# Nanobody design against a Percomorphaceae S100 protein

Target, protein S100 from Percomorphaceae: MPELFTAVAILSGCFKKYAGTDGDPNTLSKAELKKLLQTEFEGLLSKGNDNKEVDRFFEALDQDKNGKVDFVEFSTLVITLGMALNDCPK

Starting nanobody, with residues numbered sequentially along the chain: QVQLVESGGGLVQAGGSLRLSCGASGTGFVMIHVGWYRQASGKQRELVASILYGGGTDYADSVKGRFTISRDNAKNTVYLQMNSLKPEDTAVYYCKALALPHGGPVKYWGQGTQVTVSS

Co-folded model of the target and the binder:
């Protein structure tokens, strides 16, 4: 499988792994988002204040305020992190 | 709308210190990555320090050991502590944020703050 198709498959699979734990398999609840961030993005959250930080991430990602984060909304976090990787001091 | 506002620039003698601040207005957004850039007259803008939301930092070789970037996520503010300043640090300093947007852009730039280091 070409590298980009592999990356997309991994991203989709990772989303489904966490989204399917407490009901709607096509969206992340706040609790599912917390587990995803802690497990898959180690170091992204500050130590000691995870719940407040998860609330802020969830609010930023949940664009339609329906209390859930879909794959498109989750993908904005992934793209933003990718953009940050492209900015590197020399 | 979200705006980035730099402050803390000014004139300082070589060997001195300045602390720059980059504050973001508004709520409900998350600055995933913030970078301090500088642009000296006639030169290209360069990234000198960056910080991730969780605190991971990176520095240009020219400022390592002299500059420290930090952030206060509760205040949506990022700082650049500049110590042991040299005339070659003279530039306009800009902050740039990559943010999780609530319907707006991902990239935000501040207006810049002048830092002038006299020998």
């Amino acid at each position: 499988m070409p590298e980009l198709f592999t990356a997309v498959a991994i991203l989709s699979g990772c989303f489904k792994k966490y989204a399917g734990t407490d009901g709607d398999p096509n969206t992340l609840s706040k609790a599912e988002l917390k587990k995803l961030l802690q497990t898959e993005f180690e170091g992204l959250l500050s130590k000691g204040n995870d719940n407040k930080e998860v609330d802020r991430f969830f609010e930023a990602l949940d664009q339609d305020k329906n209390g859930k984060v879909d794959f498109v909304e989750f993908s904005t976090l992934v793209i933003t992190l990718g953009m940050a990787l492209n900015d590197c001091p020399k | 709308q979200v705006q980035l506002v730099e402050s803390g620039g000014g004139l300082v003698q070589a060997g001195g210190s300045l602390r720059l601040s980059c504050g973001a207005s508004g709520t409900g957004f998350v600055m995933i990555h913030v970078g301090w850039y500088r642009q000296a007259s006639g030169k290209q803008r360069e990234l000198v320090a960056s910080i991730l939301y969780g605190g991971g930092t990176d520095y240009a070789d020219s400022v390592k050991g002299r500059f420290t970037i930090s952030r206060d996520n509760a205040k949506n503010t990022v700082y650049l502590q500049m110590n042991s300043l040299k005339p070659e640090d003279t530039a306009v300093y800009y902050c740039k944020a990559l943010a999780l947007p609530h319907g707006g852009p991902v990239k935000y730039w501040g207006q810049g703050t002048q830092v002038t280091v006299s020998s």

All structures and outcomes here are model predictions, and none has been checked by experiment.

Variant 1. G103A+K107Y ranked worse than the starting design. Both edits lay in CDR3. The added methyl at 103 only grazed target Q63, and Y107 rested on target M83 as the lysine had. The loop picked up packing on target T80, but binder L100 left target F57 and binder V106 left target M83. That loss of nonpolar contact may have outweighed the gains.

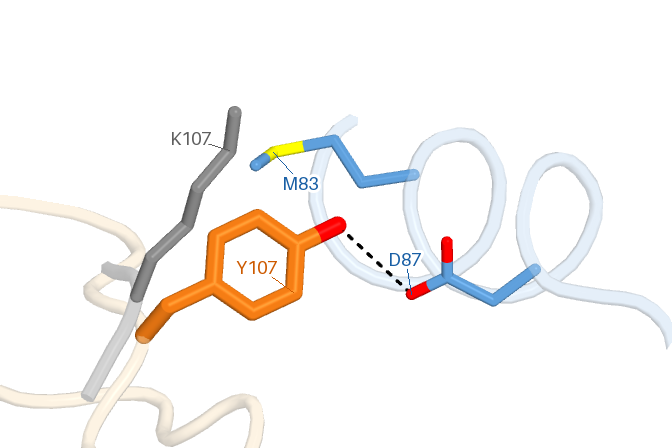
K107Y near target M83 and D87, with the old side chain in gray, the new one in orange and target residues in blue. These views use one predicted model apiece and draw its polar contacts as dashes; the text follows the consensus of the predictions, so the two can differ.

Variant 2. F29I+K107Y underperformed the starting design in silico. In CDR1, F29 had only brushed target R56 and A60, and isoleucine made no stable contact. Y107 kept the packing on target M83 and added a hydrogen bond to target D87. However, binder I32 lost target L81, binder L47 lost target D87, and binder N73 no longer bonded to target S46, which may have cancelled any benefit.

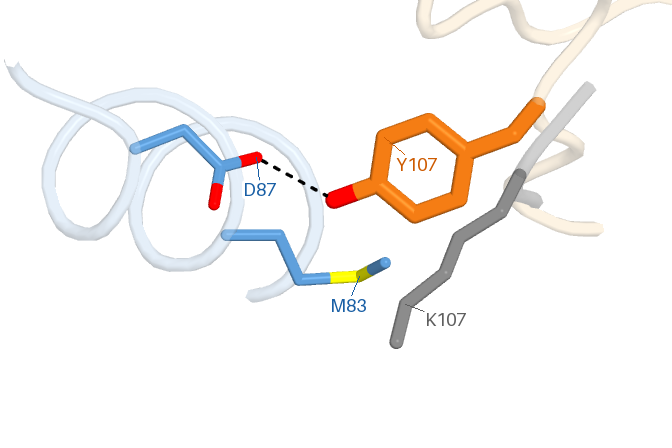
K107Y beside target M83 and D87.

Variant 3. H102R+V106A, both in CDR3, ranked below the starting design. H102 had packed on target Q63 and K65. Arginine instead hydrogen-bonded to the backbone of target E59, but brought its positive charge close to that of target K65. Alanine hardly reached target M83, which V106 had packed against. Charge repulsion and thinner packing were both plausible costs.

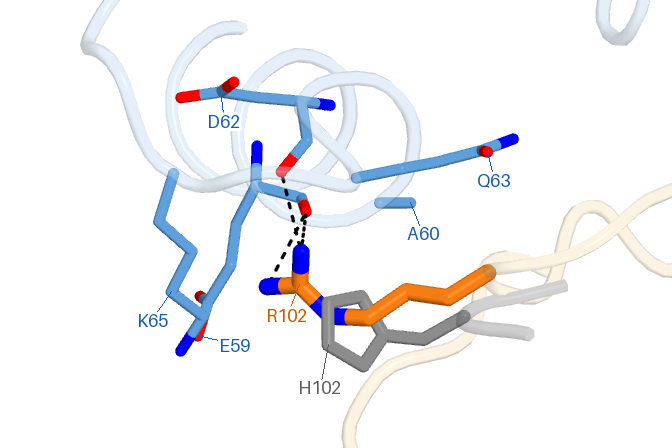
H102R with target E59, A60, D62, Q63 and K65.

Variant 4. With K96N+L100M, the design ranked worse than the start. At the base of CDR3, K96 had formed a salt bridge with target D87, and the shorter, neutral asparagine made no lasting contact. L100 had occupied a largely hydrophobic patch formed by target F57, A60, L61, L77 and T80. Methionine kept much of this and reached target T76, but gave up A60 and T80. Binder V106 and K107 also came off target M83, so the lost salt bridge was only one possible cause.

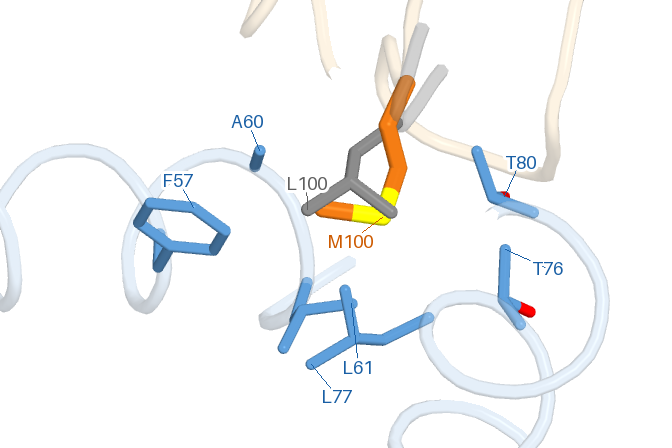
L100M among target F57, A60, L61, T76, L77 and T80.

Variant 5. F29Y+L100Y ranked far worse than the starting design, and no reliable binding pose emerged. F29 had been peripheral, whereas L100 had sat among the target's nonpolar helical side chains. A rigid ring with a polar hydroxyl may have fitted that patch poorly, though without a dependable structure the two edits could not be told apart.

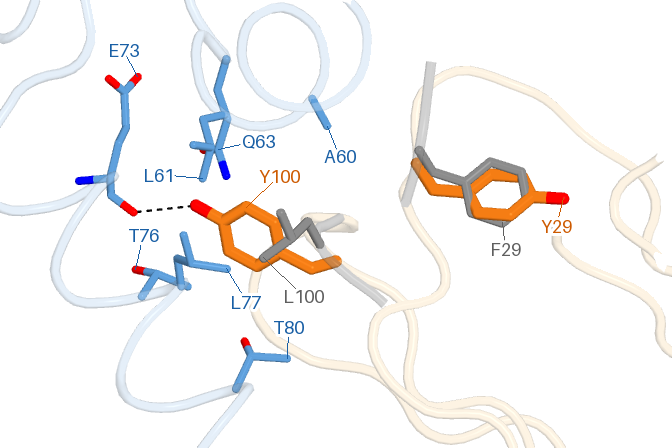
F29Y+L100Y with target A60, L61, Q63, E73, T76, L77 and T80.

Variant 6. D58L+L100V underperformed the start in silico. In CDR2, position 58 traded packing on target P89 for target C88. Nearby, framework L47 lost target D87 and C88, and binder D61 lost its backbone hydrogen bond to target K90. Valine, one carbon shorter than leucine, retained only target L61 and T80, suggesting that it underfilled the patch.

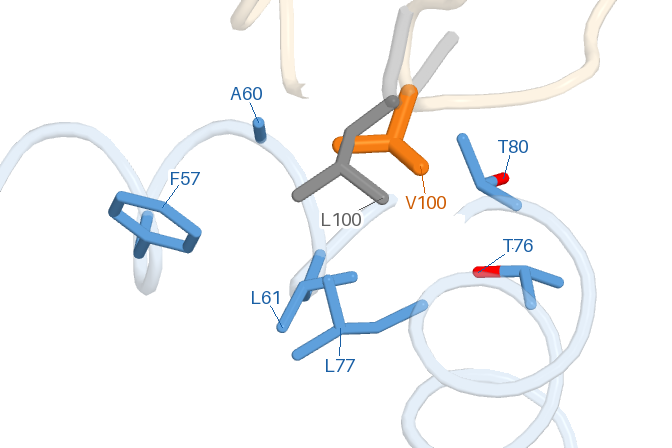
L100V with target F57, A60, L61, T76, L77 and T80.

Variant 7. D58L+L98Y also ranked worse than the start. In CDR3, Y98 preserved leucine's packing on target M83 and A84 and extended to target D87, forming a hydrogen bond. L58 again moved to target C88, while binder L47 lost target D87 and P89 and the bond from binder D61 to target K90 disappeared. The similar losses in both D58L variants suggested that this edit unsettled the hold on the target's C-terminal tail.

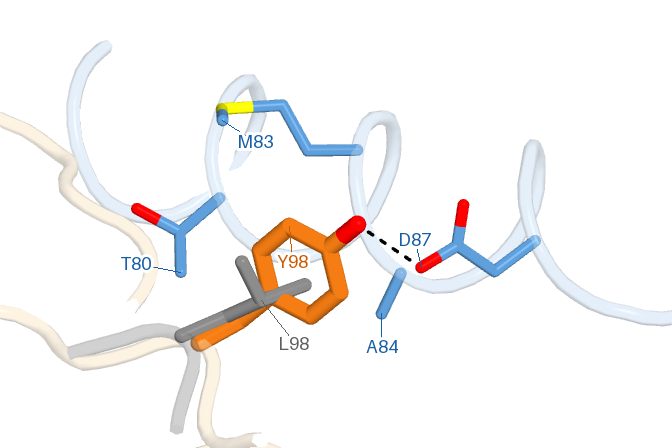
L98Y alongside target T80, M83, A84 and D87.

Variant 8. Y53E+Y59W fell far below the starting design in the ranking and could not be placed on the target with confidence. Both edits were in CDR2. Binder Y53 had packed on target E53 and F57 and hydrogen-bonded to target R56, while binder Y59 had only skimmed target P89. Glutamate removed the ring and would have put a negative charge near target E53, a likely but unisolated cause.

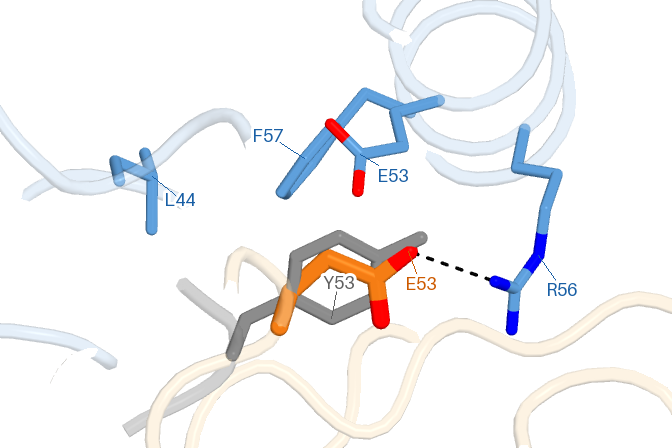
Y53E near target L44, E53, R56 and F57.

Variant 9. V30G+L98N underperformed the start by a wide margin in silico, leaving the pose uncertain. V30 in CDR1 had packed on target R56 and F57, and L98 on target M83 and A84. Glycine has no side chain and asparagine is polar, so the pair probably stripped hydrophobic contact from two target helices at once.

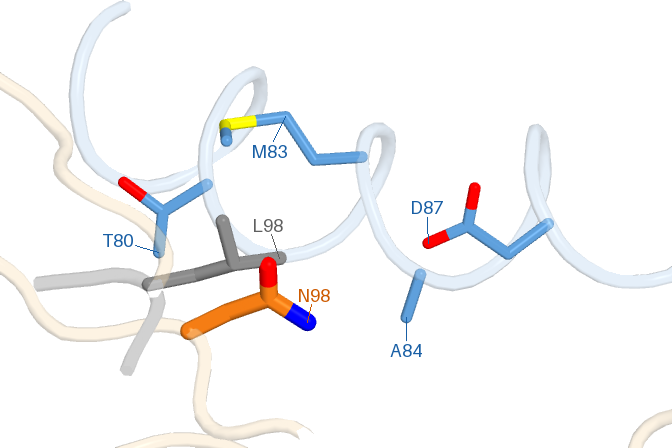
L98N with target T80, M83, A84 and D87.

Variant 10. F29I+P105G outperformed the starting design in silico and became the best design so far, with both edits carried forward. I29 gave up phenylalanine's faint contact with target R56 and A60, and neither proline nor glycine at 105 in CDR3 touched the target consistently. Binder H102 also lost target Q63. The contacts did not explain the gain. Glycine may have let CDR3 settle more easily, but it was not tested alone.

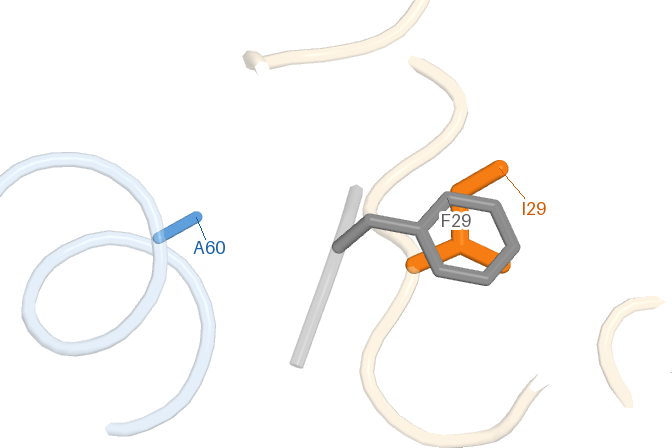
F29I near target A60.

Variant 11. G54D+D58G, both in CDR2, ranked worse than the best design so far. G54 had made a backbone-to-backbone hydrogen bond with target L44, whereas aspartate merely grazed target G43. G58 lost the packing on target P89. Framework Y37 and L47 also let go of target D87, despite new contacts elsewhere, such as binder T27 with target E59. Close approach to the loop around target L44 may depend on glycine at 54.

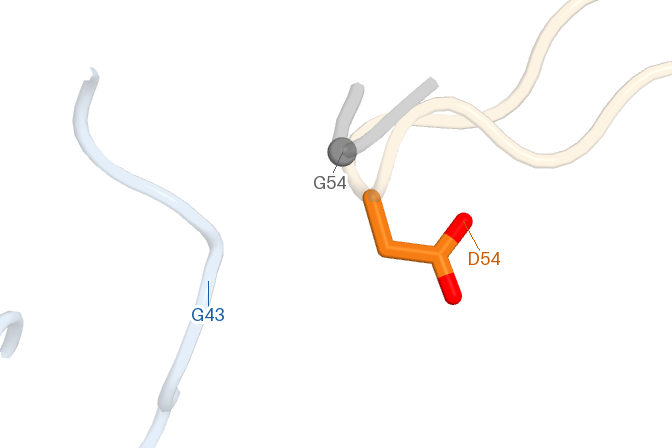
G54D near target G43, with the old binder laid onto the new pose.

Variant 12. Y53W+L100R ranked far worse than the best design so far and yielded no trustworthy pose. Binder Y53 had lain against target E53 and F57, and L100 against target F57, A60, L61 and L77. Tryptophan needs more room than tyrosine, and arginine would have carried a charge into a hydrophobic patch. Either could have disrupted the fit.

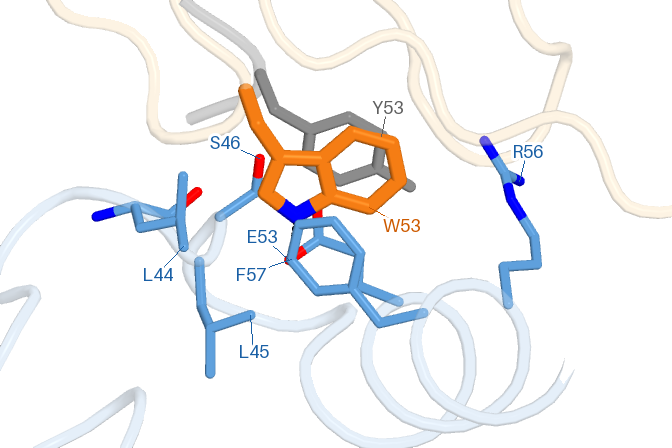
Y53W with target L44, L45, S46, E53, R56 and F57.

Variant 13. For S50L+G54F, the ranking was far worse than for the best design so far, and the complex could not be modelled confidently. In CDR2, S50 had made only glancing contact with target P89, while G54 had bonded to the backbone of target L44. A phenyl ring probably crowded that close approach, in keeping with G54D, although the larger residue at 50 may have contributed.

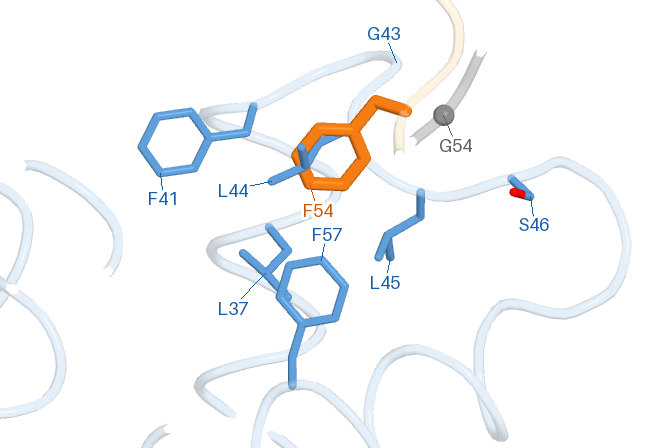
G54F laid onto the earlier design's pose, with target L37, F41, G43, L44, L45, S46 and F57.

Variant 14. L52D+Y53H underperformed the best design so far by a large margin in silico. Binder L52 in CDR2 had lightly touched target A84, and aspartate found no regular partner. H53 still packed on target E53 and F57 and added a hydrogen bond to the backbone of target L44. These contacts gave little reason for so large a drop. An unpaired charge at 52 or the smaller, more polar ring at 53 might have been responsible.

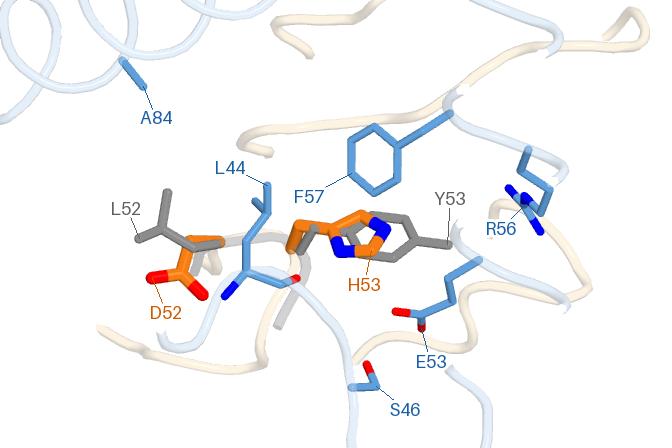
L52D+Y53H with target L44, S46, E53, R56, F57 and A84.

Variant 15. H33K+K107Y ranked better and became the best design so far, joining F29I+P105G. In CDR1, K33 kept histidine's packing on target A84 and added a hydrogen bond to its backbone, where a carbonyl near a helix end would suit lysine's amine. Y107 packed on target M83 and D87, whereas K107 had by now scarcely reached M83. Binder Y53 gained packing on target L44 and a hydrogen bond to target E53, and binder T27 bonded to target E59, while framework Y37 and L47 released target D87. Since K107Y had appeared in two poorer variants, its value may have depended on the accompanying edits.

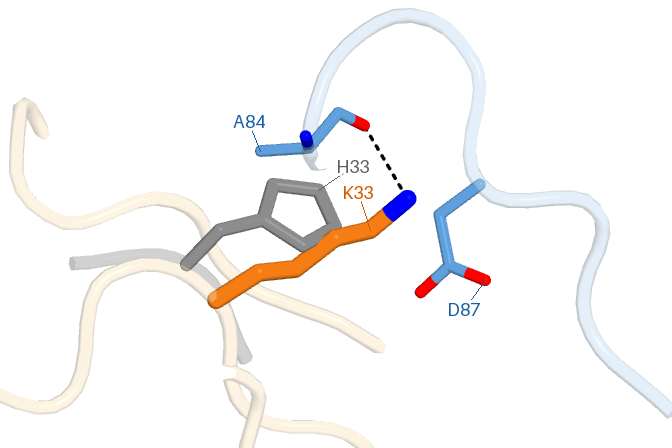
H33K beside target A84 and D87.

Variant 16. G28L+H102Q ranked far worse than the best design so far. In that design H102 had packed on target T76 and hydrogen-bonded to target T80, but glutamine only brushed target Q63. L28 in CDR1 packed on target E59, which glycine had hardly touched, while binder T27 lost its bond to E59 and binder V106 left target M83. A new salt bridge from binder K33 to target D87 did not compensate. Losing the histidine contacts or stiffening CDR1 could have caused the drop.

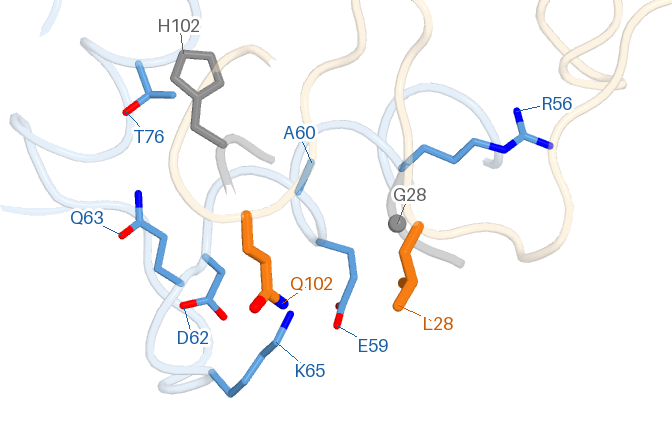
G28L+H102Q with target R56, E59, A60, D62, Q63, K65 and T76.

Variant 17. T27K+L52A underperformed the best design so far in silico. T27 in CDR1 had hydrogen-bonded to target E59, and lysine, despite its complementary charge, made only fleeting contact there. Binder A52 lost leucine's slight contact with target A84. The short hydroxyl side chain may have suited E59 better, or L52 may have helped support CDR2, which would also fit the L52D result.

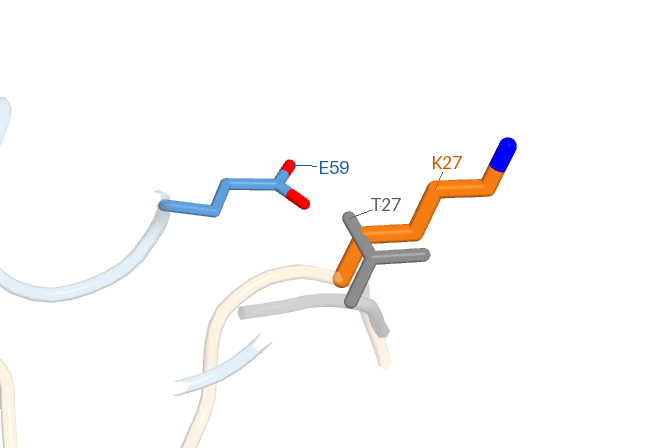
T27K near target E59.

The best design overall was variant 15, carrying F29I+H33K+P105G+K107Y. It ranked far better than the start, and its interface was predicted with moderate confidence.

Final nanobody: QVQLVESGGGLVQAGGSLRLSCGASGTGIVMIKVGWYRQASGKQRELVASILYGGGTDYADSVKGRFTISRDNAKNTVYLQMNSLKPEDTAVYYCKALALPHGGGVYYWGQGTQVTVSS

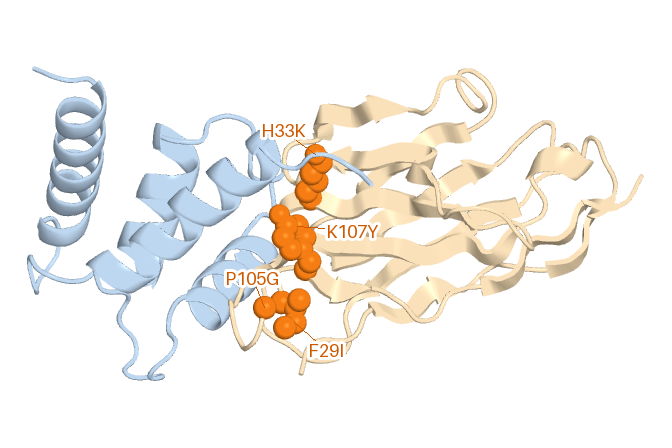
The final complex, with the target in pale blue, the binder in pale orange and the side chains that differ from the start as orange spheres.

Because edits always came in pairs, preferences at single positions remained inferences. The predictions favored hydrophobic coverage of the target's helices: binder V30 on target R56 and F57, binder I32 on target T80 and L81, binder L98 on target T80, M83 and A84, and binder L100 on target T76, L77 and T80. Binder V106 and Y107 covered target M83, and binder Y53 lay against target L44, E53 and F57. Around this core, the favored polar side chains were binder T27 for target E59, binder H102 for target T80 and binder K33 for the backbone of target A84, while the framework backbone at 73 and 74 bonded to target R56.

The predictions also favored keeping leucine at binder positions 52, 98 and 100, tyrosine at 53, glycine at 54 and aspartate at 58, since every variant replacing one of them ranked worse. They argued against bulk at 54, charge or a large ring at 100, an acid facing target E53 and a positive charge beside target K65. An added hydrogen bond or salt bridge was not enough to improve the ranking in several variants that lost packing elsewhere.